Q: The target is a LytTR family transcriptional regulator DNA-binding domain-containing protein from Brevibacillus.

Target sequence: MSETIKITGIRVENGKVIEYRDFLFNDIYFVTSFRPPNSSTRILIFHTRYGEFQQVNTLDGIKNAWRDYGFLSLDTVNVVNVQAIVRIEEHMDQILAFFPDGTSTTISRKKYRKLKKTLGQITGDSK

Starting minibinder: MEEEYQEIMRKIKKLVGGMEATDFYKILDLLGQMMEYAKEGKIKEAKEKFEKAMEVYEKVEKSQ

Predicted complex (target, then binder):
């Protein structure tokens, strides 16, 4: 269903715009944001199977709009394609969701407690 | 203002390889401000931000 919707992002490396790419929801592992220097605007970073791509939007905006496509905020800093998670690691100071390329993002303990069953079913780690 | 956003993004596609990140982030900041003004119903202010973003793009285009 979601694999036909295309999202456009820009890759920046070494201070230059180097790639413009369309990708699908299924290509995205998770989304974070940052504020560039001297900017009033936060920029989204799409962490995808092709690497990192950037776009103007807000985490709150996509959190709501992409819920039906399997995306959930697992911490205030992210919106995560839950079906893309391959492993969850619980550490003393944080909980991390890992993706096929070895990248990771955080899951807040509050969200983990609420969603433990759902996340375990996806990764196979649930009791 | 969606059309204005998409127009500038299509234009940036043409400058891949030549655009510095600082210019890209300046354009994105102006587009972000445009979208905020549009949400507030301040269409004149949104269009002004769009025009400023186009000015940054045009400077980069000329420097290529």
């Amino acid at each position: 269903m979601s694999e036909t919707i295309k999202i456009t992002g820009i890759r920046v490396e070494n201070g230059k715009v180097i790639e413009y790419r369309d990708f699908l929801f299924n290509d995205i592992y998770f989304v974070t944001s940052f504020r560039p220097p001297n900017s009033s605007t936060r920029i989204l970073i799409f962490h995808t199977r092709y690497g990192e791509f950037q776009q103007v939007n807000t985490l709150d905006g996509i959190k709501n709009a992409w819920r039906d496509y399997g995306f959930l905020s697992l911490d205030t800093v992210n919106v995560v394609n839950v079906q893309a998670i391959v492993r969850i690691e619980e550490h003393m100071d944080q909980i991390l969701a890992f993706f096929p390329d070895g990248t990771s993002t955080t899951i807040s303990r509050k969200k983990y407690r609420k969603l433990k069953k759902t996340l375990g079913q996806i990764t196979g780690d649930s009791k | 203002m969606e059309e204005e956003y998409q127009e500038i993004m299509r234009k940036i596609k043409k400058l891949v390889g030549g655009m510095e990140a600082t210019d890209f982030y300046k354009i994105l900041d102006l587009l972000g401000q445009m979208m905020e003004y549009a949400k507030e119903g301040k269409i004149k202010e949104a269009k002004e931000k769009f025009e400023k973003a186009m000015e940054v793009y045009e400077k980069v285009e000329k420097s290529q």

All structures and binding effects here are computed predictions, not laboratory measurements.

What happens with K to I at position 13 of the binder?

A: K13, in helix 1, rests against target Y20. Predicted affinity falls sharply with this replacement. Isoleucine still touches Y20, so the contacts don't explain the loss; its rigid, branched shape may fit less well than flexible lysine. The starting sequence remains the working design.

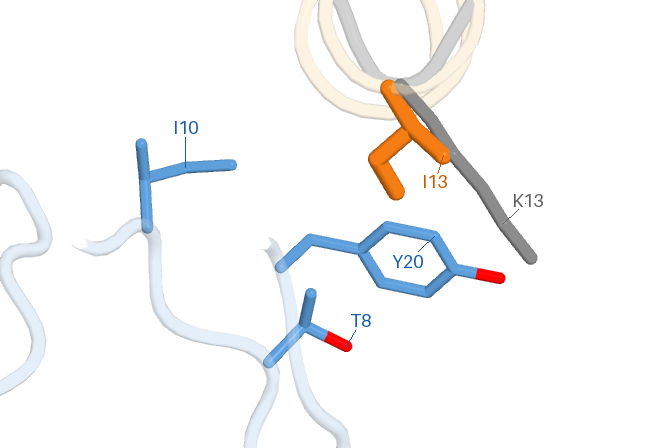
K to I at position 13, with the old side chain gray, the new one orange, and target T8, I10 and Y20 blue. Throughout, dashed lines are the polar contacts of just the one model drawn; the text goes by what most predictions agree on, which may be fewer bonds.

Q: What about F to Y at position 24?

A: F24, in helix 2, lies on a hydrophobic patch formed by target strand residues I10, V12 and V17. The replacement is expected to reduce affinity and is dropped. Tyrosine keeps those contacts, but its hydroxyl is probably costly to bury among nonpolar side chains.

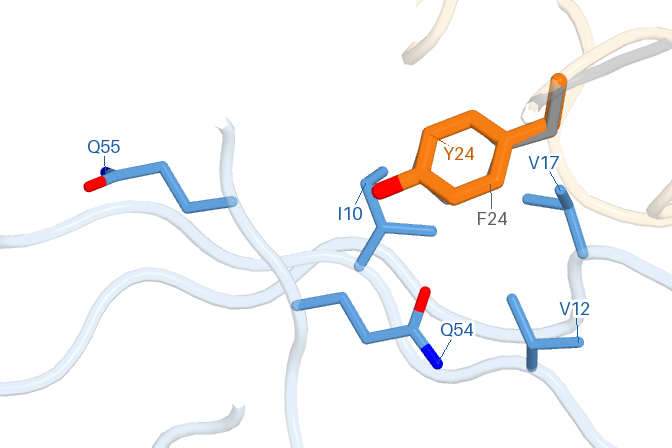
F to Y at position 24, near target I10, V12 and V17.

Q: And F to D at position 24?

A: This removes the ring covering target I10, V12 and V17. Predicted affinity is far lower, so F24 stays. The variant cannot be placed reliably on the target, plausibly because a short, charged side chain suits that greasy patch poorly.

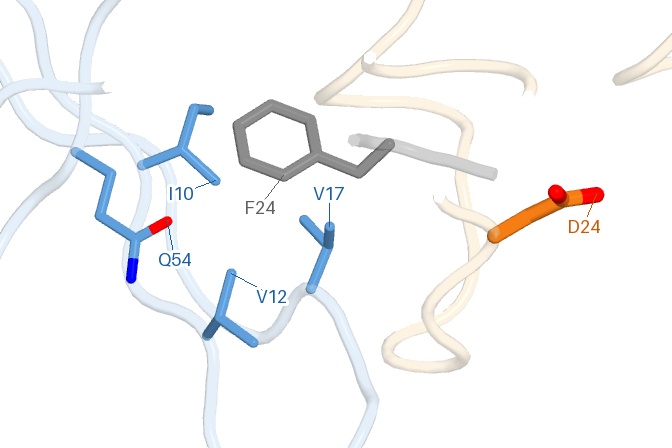
F to D at position 24, laid onto the earlier design's pose, with target I10, V12 and V17.

Q: How does K to D at position 44 fare?

A: K44, in helix 3, has no consistent contact with the target. The replacement is predicted to be neutral and is not kept. Aspartate finds no steady partner either, which likely explains why reversing the charge matters so little.

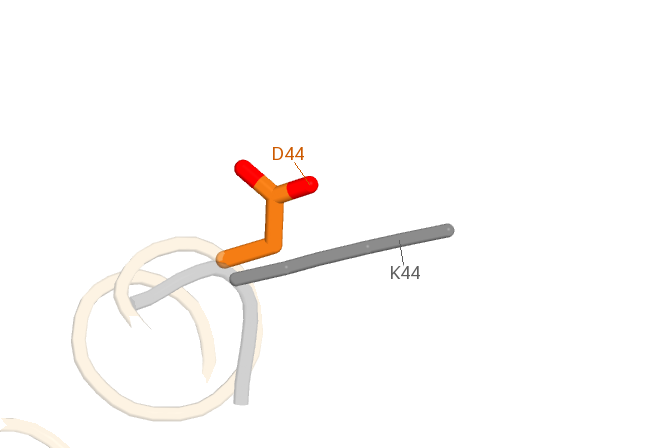
K to D at position 44, with no target residue near enough to draw.

Q: What does Y to F at position 5 do?

A: Y5, in helix 1, leans on target V56. Predicted affinity falls, and the working design is unchanged. Phenylalanine still meets V56, so no lost contact accounts for this. The position may prefer a side chain whose tip can donate a hydrogen bond.

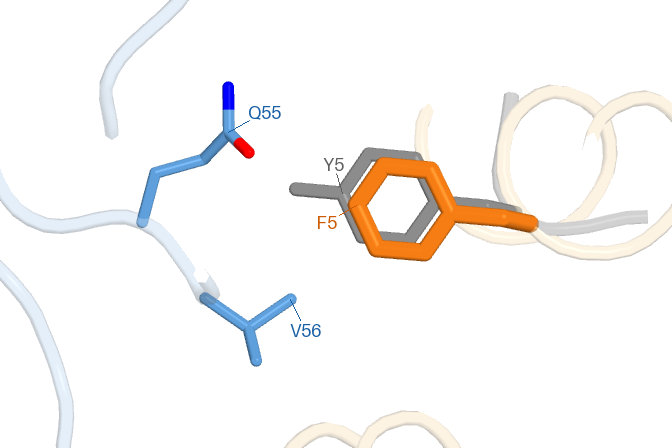
Y to F at position 5, beside target Q55 and V56.

Q: What about E to D at position 20?

A: E20, in the loop between helices 1 and 2, lies against target K16. Predicted affinity is about the same, so E20 stays. Aspartate forms a salt bridge with K16, but either acid can presumably complement that positive charge.

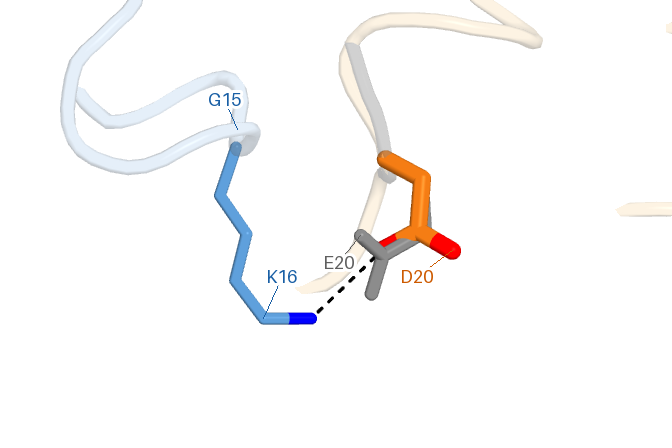
E to D at position 20, beside target G15 and K16.

Q: And Y to S at position 25?

A: Y25, in helix 2, nestles against target F34, P36 and Q54, and hydrogen-bonds to Q54. The replacement is predicted to be strongly deleterious and is discarded. No dependable bound arrangement emerges. Serine retains a hydroxyl but probably lacks the bulk and reach to stand in for tyrosine.

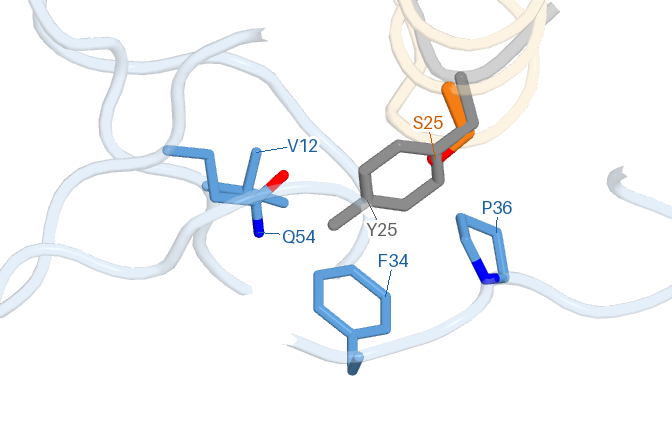
Y to S at position 25, with target F34, P36 and Q54.

Q: What comes of M to N at position 19?

A: Binder loop residue M19 touches target V17 and forms a backbone hydrogen bond with it. Predicted affinity drops steeply, so methionine stays. Asparagine preserves the bond but loses the packing. Binder M9, K13 and V16 also lose their packing against target I10, Y20 and I18, respectively. New contacts, including a salt bridge from binder K13 to target D22, apparently cannot make up for the lost nonpolar fit.

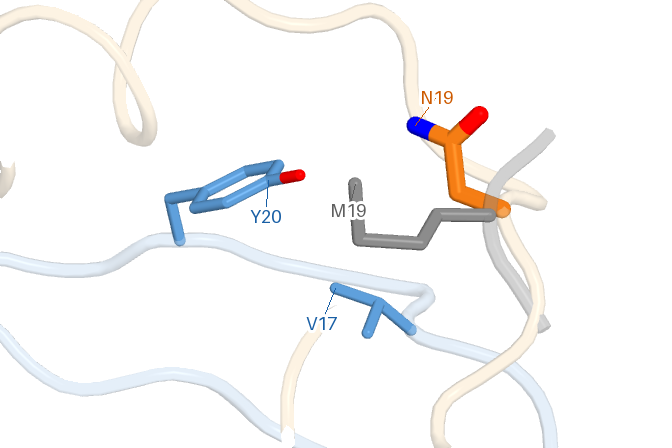
M to N at position 19, near target V17 and Y20.

Q: How about F to I at position 24?

A: The ring being replaced covers target I10, V12 and V17. Predicted affinity is essentially unchanged, and the working design keeps F24. Isoleucine contacts I10 and V17, while binder Y25 takes up V12, among other shifts. This suggests that hydrophobic character matters more here than aromaticity.

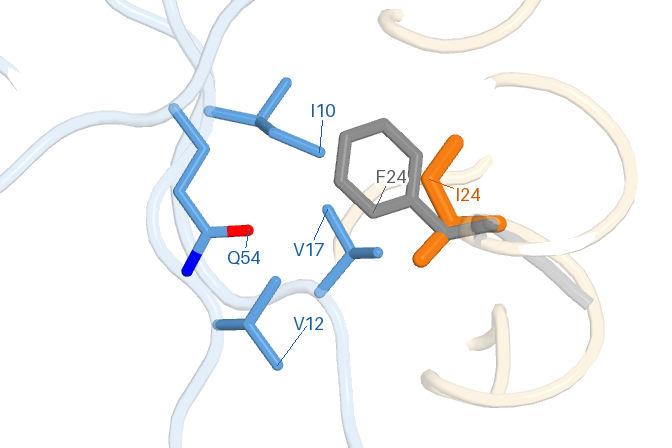
F to I at position 24, with target I10, V12 and V17.

Q: What happens with Y to K at position 5?

A: Y5 sits against target V56. Predicted affinity rises, and this variant becomes the working design. Lysine keeps that contact and adds a hydrogen bond to the V56 backbone. Binder L31 now reaches V56 too, although binder D29 loses its backbone hydrogen bond to target T41. Lysine probably helps by combining a nonpolar stem with an amine that can donate to a carbonyl.

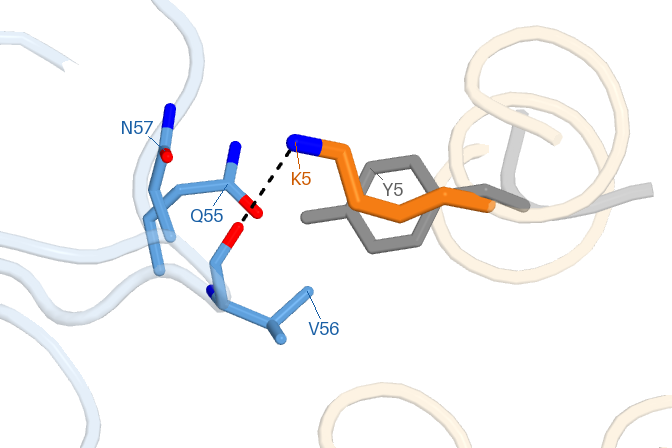
Y to K at position 5, beside target Q55, V56 and N57.

Q: And K to E at position 5?

A: K5 touches target V56 and bonds to its backbone. Predicted affinity is lower with glutamate, so K5 is retained. Contact with V56 persists, joined by binder M35, but the hydrogen bond disappears. Like phenylalanine, charged glutamate has no side-chain donor, which may explain both results.

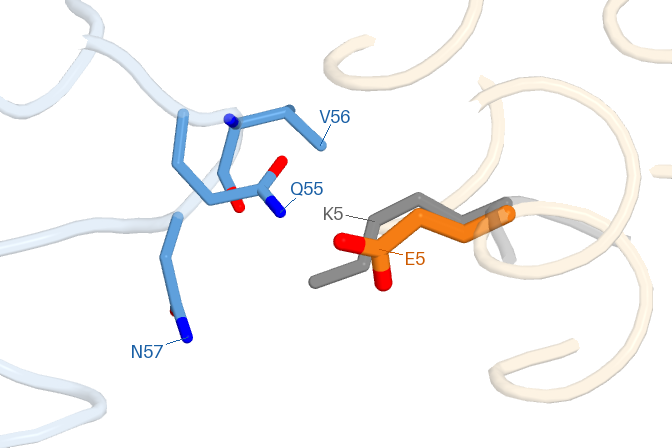
K to E at position 5, beside target Q55, V56 and N57.

Q: What does F to Q at position 24 do?

A: F24 still rests on target I10, V12 and V17. The replacement is expected to reduce affinity greatly and is set aside. Where this variant would sit is uncertain. Since glutamine is uncharged, the patch seems to disfavor polar groups generally.

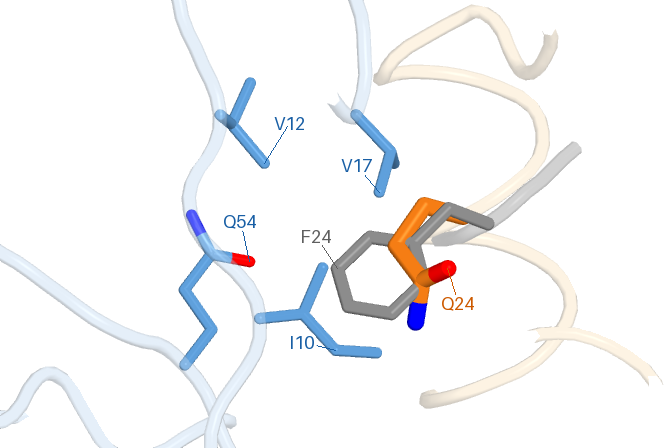
F to Q at position 24, with target I10, V12 and V17.

Q: How does L to M at position 28 fare?

A: L28, in helix 2, contacts target I43 and V56. The replacement is predicted to be beneficial and joins K5 in the working design. Methionine keeps I43 but gives up V56, while binder K5 gains a hydrogen bond to target Q55. The flexible, unbranched side chain may let the neighboring interface settle more comfortably.

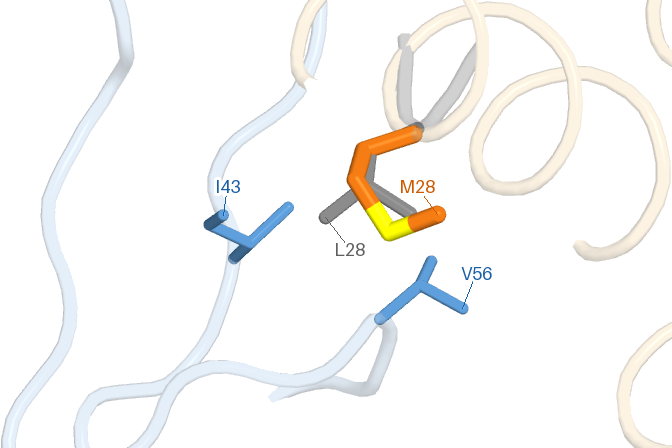
L to M at position 28, near target I43 and V56.

Q: What about K to G at position 13?

A: K13 lies along target Y20. Predicted affinity falls, so lysine stays. Glycine only grazes target I10, V17, E19 and Y20. Other helix 1 residues gain contacts, but binder V16 loses target I18 and E19, and binder G17 loses its backbone bond to target V17. Together with the isoleucine result, this suggests that lysine's long, unbranched chain suits the site.

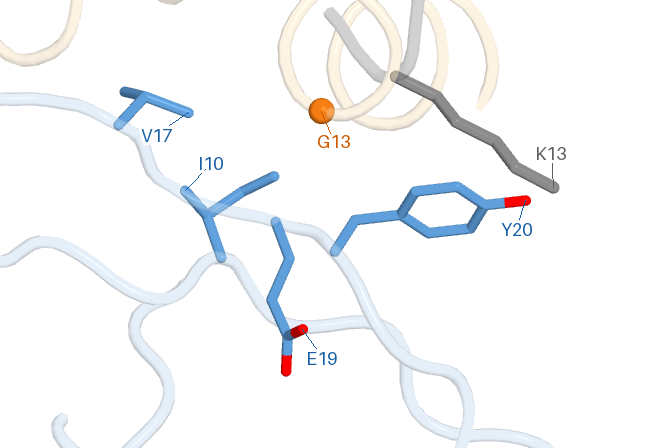
K to G at position 13, with target I10, V17, E19 and Y20.

Q: And E to H at position 36?

A: E36, in helix 2, just brushes target T41. Predicted affinity holds about level, and the replacement is not adopted. Histidine makes no lasting target contact, consistent with a peripheral position that contributes little.

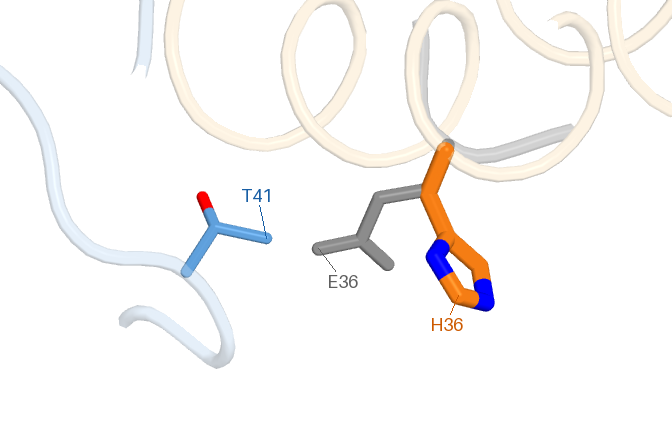
E to H at position 36, near target T41.

Q: What comes of L to R at position 31?

A: L31, in helix 2, presses against target V56. Predicted affinity is much lower, so leucine stays. Arginine still touches V56, but binder K5 loses its packing there and its hydrogen bonds to target Q55 and V56. The larger, positive side chain may crowd or repel that lysine.

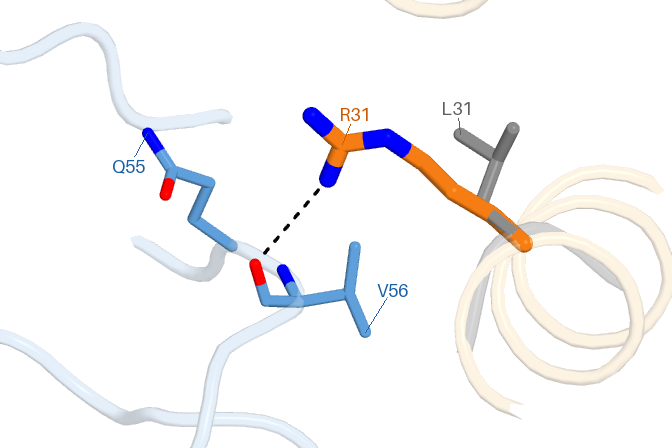
L to R at position 31, beside target Q55 and V56.

Q: Which design is best overall?

A: It carries Y to K at position 5 and L to M at position 28. Its predicted affinity is far higher than the starting design's, and its interface is modelled with confidence.

Final sequence: MEEEKQEIMRKIKKLVGGMEATDFYKIMDLLGQMMEYAKEGKIKEAKEKFEKAMEVYEKVEKSQ

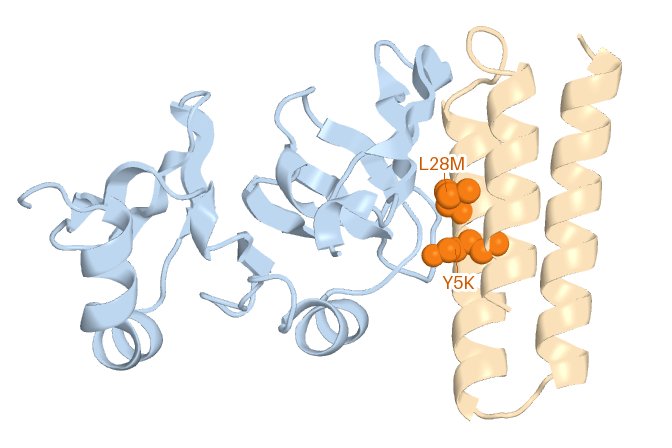
The whole final complex, with the target pale blue, the binder pale orange, and the changed side chains K5 and M28 as orange spheres.

Q: What does this target want from a binder?

A: The predictions favor a hydrophobic center: binder M19 against target V17, phenylalanine or isoleucine at position 24 over target I10 and V17, and Y25 against target F34, P36 and Q54. They also favor methionine at position 28 on target I43, leucine at 31 on target V56, lysine at 13 along target Y20, and lysine at 5 donating hydrogen bonds to target Q55 and the V56 backbone.

The modelled interface also includes backbone bonds from binder G17 and M19 to target V17 and from binder A21 to target G15, plus hydrogen bonds from binder D29 and Q33 to the target loop around S40, though no variant isolates their value.

The predictions argue against polar side chains at binder positions 19 and 24, a small one at 25, isoleucine or glycine at 13, loss of the donor at 5, and arginine at 31.